Biochemist: The target is a DUF423-domain-containing protein from Kickxellaceae, with this sequence: MSSLALKCAAVLGASGVALGAYGSHRLKKLGVEPGQIESWGAASRYQLIHAAALLAFSATGRTARYAPALWTAGVTMFSGSIYCLVLNKERFKVLGPVTPLGGLLMIAGWLALLAP

The starting design is a 94-residue minibinder: NKIEKIIQKGGSINAKLLKMAIKISKKMAKDIYDTKIEYLNNPDDKDKQKELEYEIIYKTQDLQTTQIHYFVLIVVVTYITVQRVREELRRQHQ

This is the structural model for those sequences.
């Protein structure tokens, strides 16, 4: 349990830093619209916040076991769909609904901490 | 004792990280403010206003990203500190 949460935190944390740097340097040079650059930045920041949450969870208890699963699935859907849509909107437009669904899963993960 | 030193070291690192984050955030926030003032001072220059809109967006995102990176670093240091305390407690109980 804590080992899996830690592994997810490491992967999401490392990739979140790399993707954030990519948005700051590469997307600017490619002339991507400012609104899409803003969305990419938000996606990487949400990813990093949830990586930190997973790391903290790996050091705690066992009572809110659904939270790390919902966080991981939710942020992967939310941030992953945004990255794809920014890189190629026409190819990945089917992922549009995945973004808000990922957001709902992330919210559910935080609410799951309230449960015994 | 040794546990107290471990905690104080982690706290010292985090205090330095927070101090750096505040200092850098103030500098970046001032830069954003100055750019916004320049935008307001050039209401009739269409090309300049579009350039400044892009600068404001990029600088604001850089500030937000920088703040998140410091937050993550603080969480990492805290995690390491907790693990070192737990290891020392195990050693003292042998």

Where do they meet?

Structural biologist: The binder's second helix lies along a largely helical site. Binder Y54, I57, Y58 and Q61 cover target K28, P34 and I37, and binder Q64 meets target R45. Further along, binder I68, V72, V75 and Y79 follow a nonpolar strip formed by target L48, I49, A52, L55 and A59. All structures and binding outcomes here are computer predictions, not measurements.

Biochemist: For the first round, does Y79K improve or worsen binding?

Structural biologist: It is predicted to worsen it, so Y79 stays. The tyrosine rests against target L55 and A59, whereas the lysine variant cannot be placed reliably. A charge probably suits that nonpolar patch poorly.

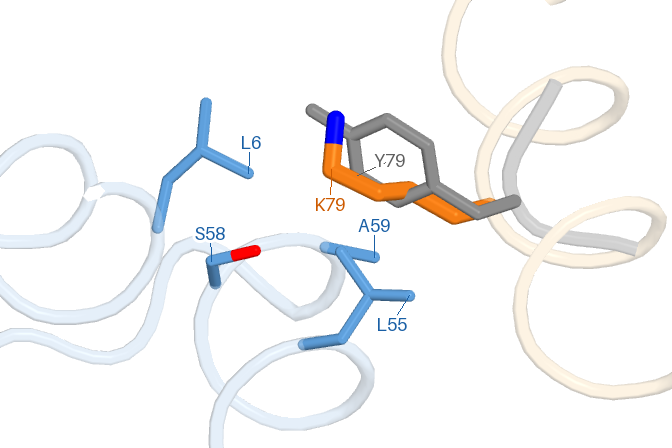
Y79K is shown near target L55 and A59, with the old side chain gray, the new one orange and target residues blue. Each close-up shows one of several predicted models, with close polar atoms joined by dashes; the description keeps to bonds found in a majority of the models.

Biochemist: Does T65Q impair binding?

Structural biologist: No, predicted binding improves greatly, making this the current lead. Threonine only grazes target R45, while glutamine lies against it and hydrogen-bonds to target S44 and R45, probably thanks to its longer reach. Binder Q61 also trades its contacts with target I37 for a hydrogen bond to R45.

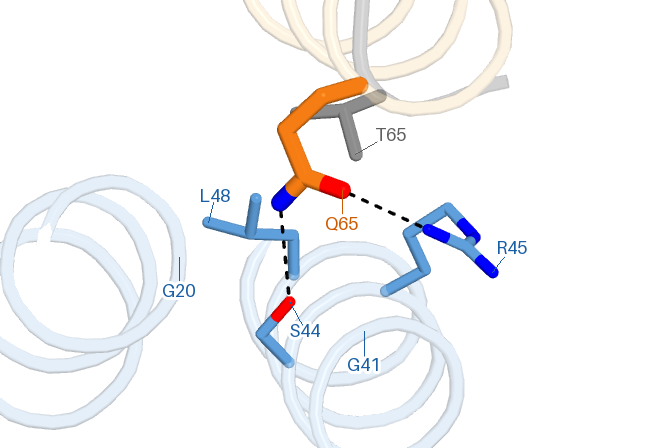
T65Q is shown with target S44, R45 and L48.

Biochemist: Say we put Q64E into that lead. Gain, loss or no real change?

Structural biologist: A predicted loss. Glutamate keeps the packing against target R45 and replaces glutamine's hydrogen bond with a salt bridge. That looks attractive, so the contacts don't explain the result.

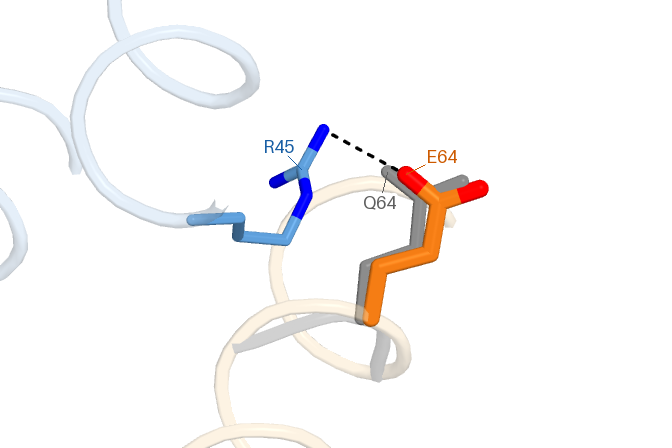
Q64E is shown beside target R45.

Biochemist: Should I68L go forward?

Structural biologist: No; it seems to undermine modelled binding severely. Isoleucine nestles among target R45, L48 and I49, and leucine leaves the binder's placement uncertain. Branching close to the backbone may matter for the fit.

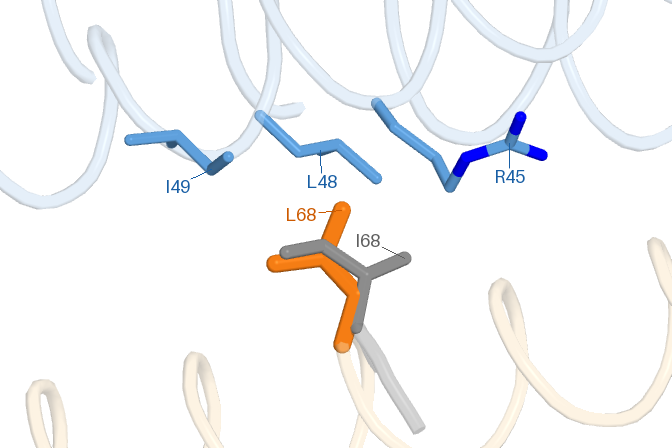
I68L is shown among target R45, L48 and I49.

Biochemist: Can you tell me whether Q61R+V75I+V76M improves or worsens binding?

Structural biologist: It worsens predicted binding sharply. In the current lead, binder Q61 contacts target E38 and R45, binder V75 sits against target A52, and binder V76 skims target L55. The variant has no dependable bound arrangement, and no one substitution can be blamed.

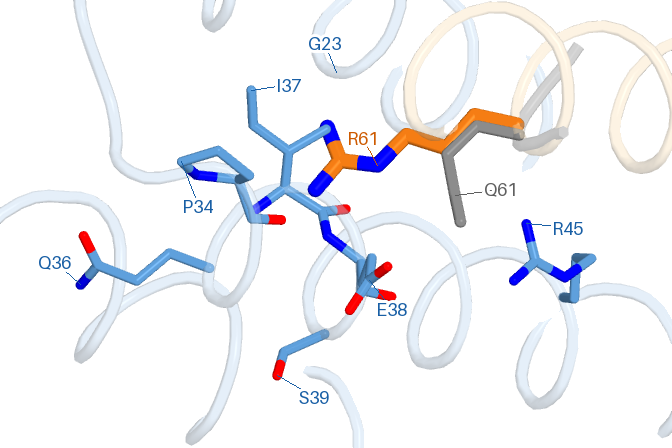
Q61R is shown near target I37, E38 and R45, with the variant laid onto the earlier design's pose.

Biochemist: Does V75Y impair binding?

Structural biologist: Yes, badly, according to the prediction. Valine fits against the small target A52, and with tyrosine no convincing complex emerges. I would infer that there is too little room for the ring.

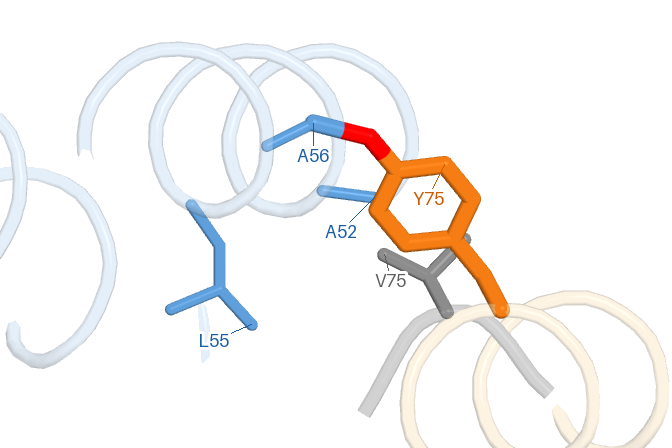
V75Y is shown with target A52, L55 and A56.

Biochemist: Suppose we introduce Y79I. Gain, loss or no real change?

Structural biologist: A large predicted loss. Tyrosine covers target L55 and A59, but the isoleucine variant has no trustworthy placement. Being nonpolar is apparently not enough in this background.

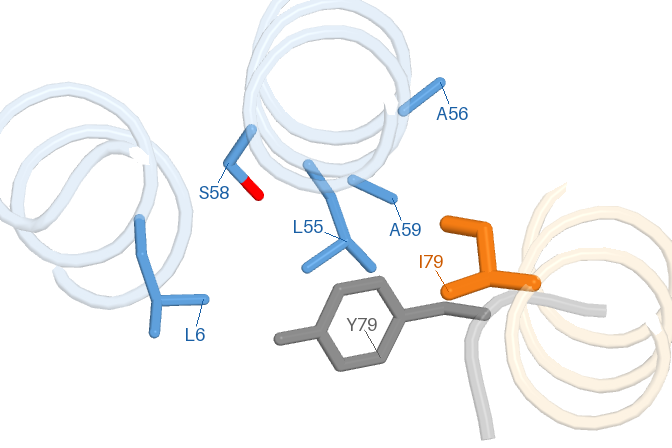
Y79I is shown near target L55, A56 and A59.

Biochemist: Should Q64L be carried into the next design?

Structural biologist: Yes; it seems to boost computed binding and gives us the current lead. Leucine loses the hydrogen bond to target R45 but still lies against it, perhaps suiting the arginine's hydrocarbon stem. Binder Y58 also gains a hydrogen bond to the backbone of target K28, which may contribute.

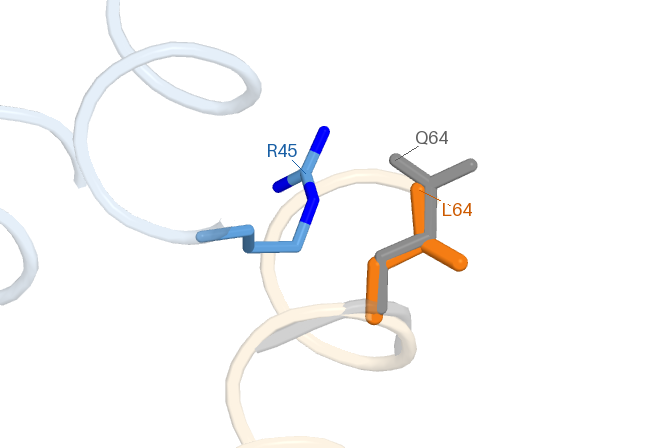
Q64L is shown next to target R45.

Biochemist: Can you tell me whether Y54W improves or worsens binding to the target?

Structural biologist: Neither; the prediction looks neutral, so it isn't kept. Tyrosine touches target P34, and tryptophan extends to target E33 and I37 as well. However, binder Y58 loses its bond to the target K28 backbone, possibly offsetting the broader contact.

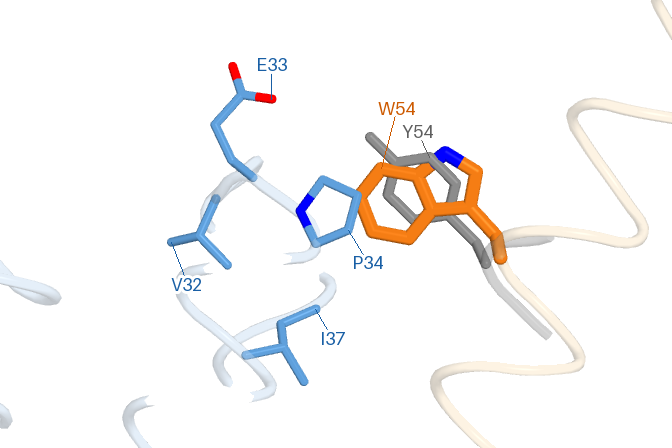
Y54W is shown with target E33, P34 and I37.

Biochemist: Does Y54D+Q61N+L64Q impair binding?

Structural biologist: No, predicted binding improves greatly, and this becomes the current lead. Binder D54 still touches target P34. Binder N61 gives up glutamine's packing on target E38 but hydrogen-bonds to target S24 as well as R45, and the restored binder Q64 bonds to R45 again. Binder Y58 picks up target P34 while losing its bond to the target K28 backbone. The richer polar network may be responsible, but this round isolates no single substitution.

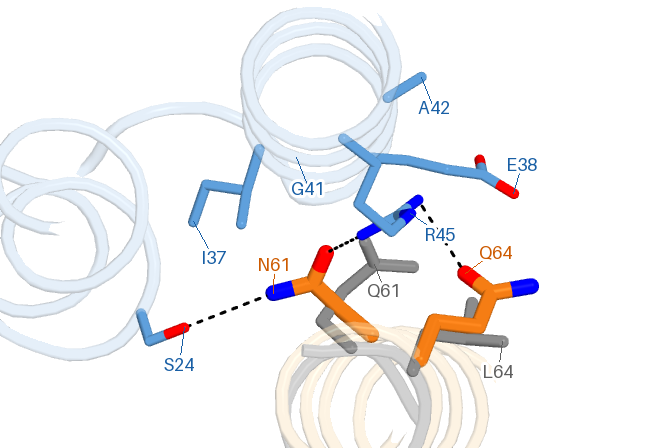
Q61N and L64Q are shown with target S24, E38 and R45.

Biochemist: Say we engineer in Y58H. Gain, loss or little change?

Structural biologist: A loss in modelled binding. Tyrosine spans target K28, P34 and I37, while histidine no longer reaches I37. The smaller, more polar ring probably covers this patch less well.

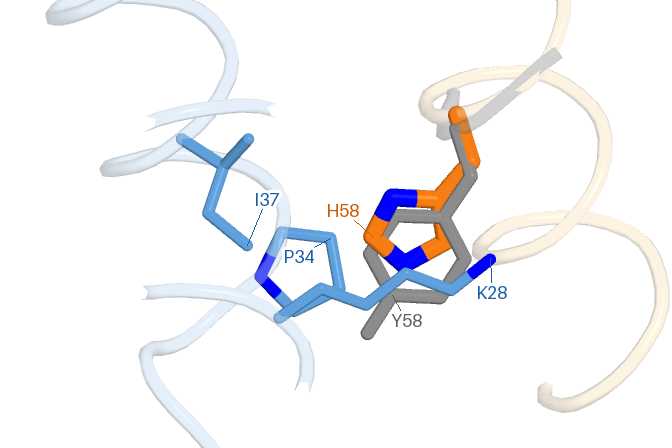
Y58H is shown beside target K28, P34 and I37.

Biochemist: Should N61A+Q65I+Y79V go into affinity maturation?

Structural biologist: No; it is expected to weaken binding severely, and the complex cannot be modelled with confidence. Alanine and isoleucine side chains cannot supply the hydrogen bonds that binder N61 and Q65 share out among target S24, S44 and R45. That is a plausible cause, though the binder also loses its ring against target L55 and A59.

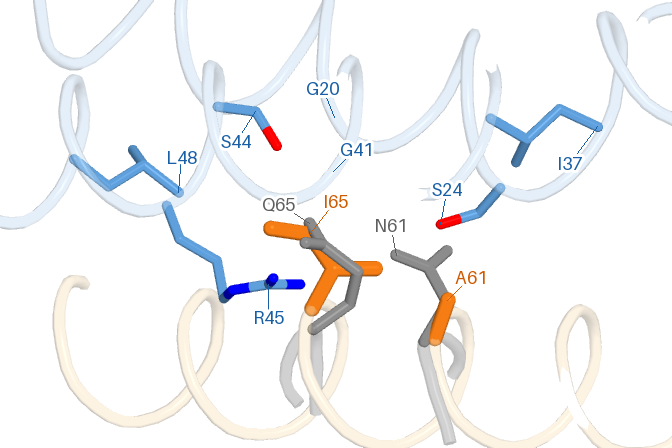
Q65I and N61A are shown with target S24, S44 and R45.

Biochemist: Does Y58V+Q64M+V76F improve or worsen binding?

Structural biologist: It worsens it greatly in the prediction. Binder V58 lacks tyrosine's contact with target I37, binder M64 lacks the hydrogen bond to target R45, and binder F76, like valine, only brushes target L55. Binder N61 also lets go of target S24. A new salt bridge from binder D62 to target K28 apparently cannot make up for all that.

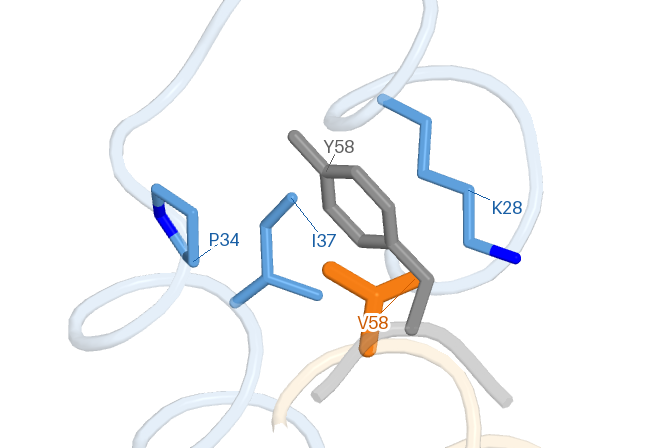
Y58V is shown near target K28, P34 and I37.

Biochemist: Is binding impaired by I68T+I74A+Y79V?

Structural biologist: No; predicted binding is about the same, and the current lead stands. Binder T68 keeps target R45 and L48 but loses I49, and binder position 74 has no consistent contact either way. Binder V79 retains target L55 and A59 and adds A56, while binder N61 loses its bond to target S24. Threonine branches like isoleucine, which may help at 68. The contacts don't explain why valine is tolerated at 79 here when isoleucine fares so poorly in an earlier background.

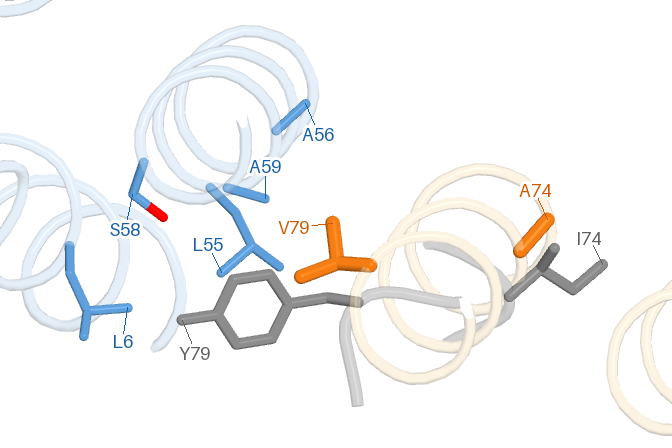
Y79V and I74A are shown with target L55, A56 and A59.

Biochemist: Suppose we make F71R+V76F+R86S. Gain, loss or no real change?

Structural biologist: A large computed loss. Binder F71 lightly touches target A52, and binder R86 hydrogen-bonds to the backbone of target A59; neither replacement keeps a steady contact. Binder F76 sits more fully against target L55 than valine does, seemingly without compensating. The individual effects can't be separated.

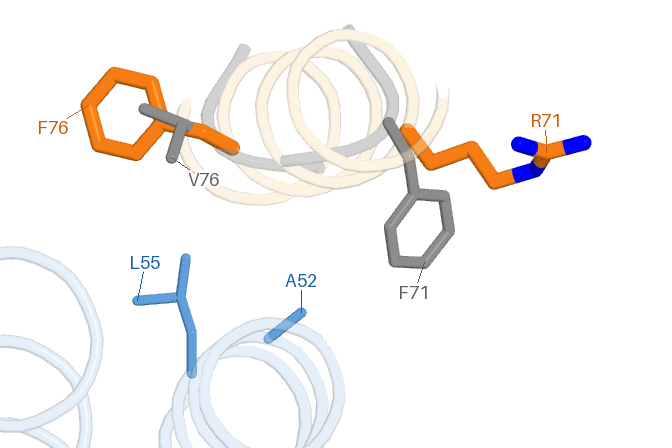
V76F and F71R are shown beside target A52 and L55.

Biochemist: Should Q64M go forward on its own?

Structural biologist: No; it seems to reduce predicted binding. Methionine lies against target R45 without glutamine's hydrogen bond. Leucine also lacks that bond yet helps an earlier lead, so side-chain shape or the neighboring binder residues probably matter too.

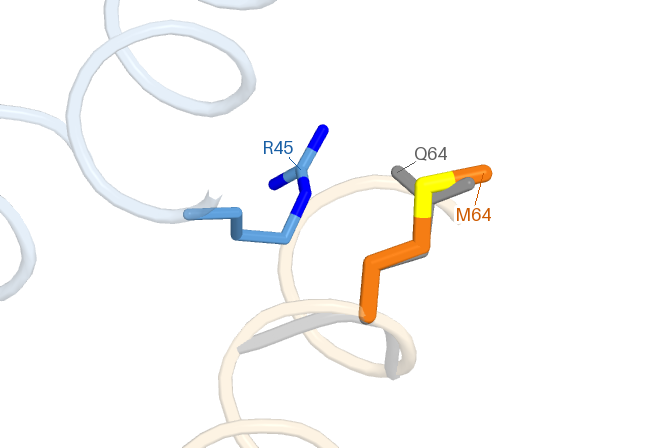
Q64M is shown with target R45.

Biochemist: Can you tell me whether Y58F improves or worsens binding?

Structural biologist: Neither; it is predicted to be neutral, and tyrosine stays. Phenylalanine preserves the contacts with target K28, P34 and I37, suggesting that the ring matters more than the hydroxyl.

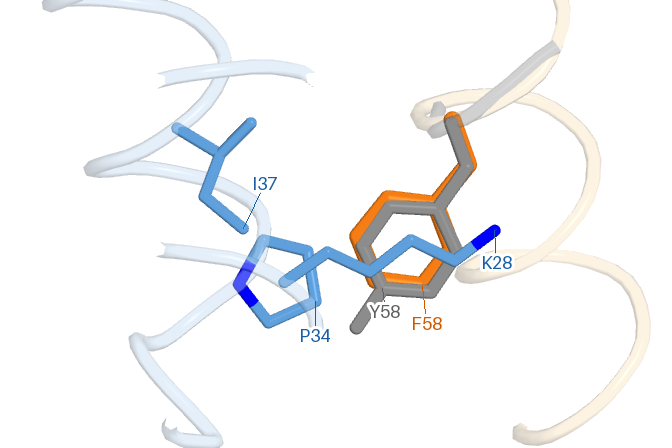
Y58F is shown among target K28, P34 and I37.

Biochemist: Which design ranks best overall?

Structural biologist: The one carrying Y54D+Q61N+T65Q, with position 64 back at its original glutamine. Its modelled interface is confident, and its predicted binding is far better than the starting design's.

Its sequence is: NKIEKIIQKGGSINAKLLKMAIKISKKMAKDIYDTKIEYLNNPDDKDKQKELEDEIIYKTNDLQQTQIHYFVLIVVVTYITVQRVREELRRQHQ

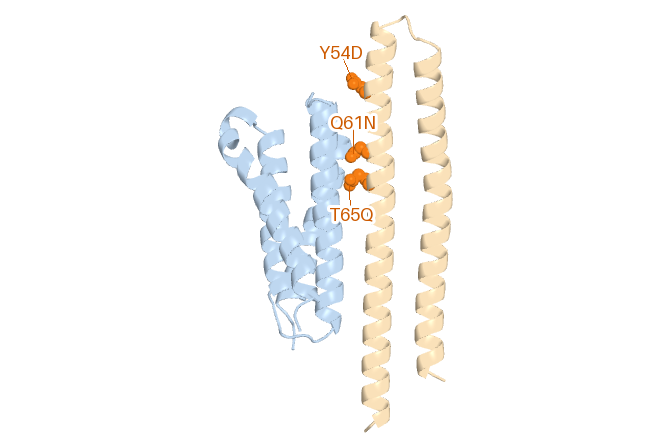
The whole final complex is shown with the target pale blue, the binder pale orange and the side chains that differ from the start as orange spheres.

Biochemist: So what does this target want from a binder?

Structural biologist: The predictions favor a helix with a polar center and close packing on both sides. At the center, the neutral amides of binder N61, Q64 and Q65 surround target R45, with further hydrogen bonds to target S24 and S44. Q65 has the clearest individual support, whereas N61 and D54 are supported only as part of a combination. At binder position 64, leucine helps in one background, but glutamate and methionine are disfavored where tried.

On one side, the predictions favor tyrosine or phenylalanine at binder position 58, covering target K28, P34 and I37. Binder D54 and I57 also meet target P34, and a larger ring at 54 brings no evident benefit. On the other, binder I68, V72, a compact V75 and Y79 follow the nonpolar strip, and binder R86 reaches the target A59 backbone, although I57, V72 and R86 are never varied alone.

The binder substitutions to avoid include histidine at 58, leucine at 68, tyrosine at 75, and lysine or isoleucine at 79. Even a conservative swap or an added salt bridge can lower predicted binding, so each side chain has to be judged in its own surroundings.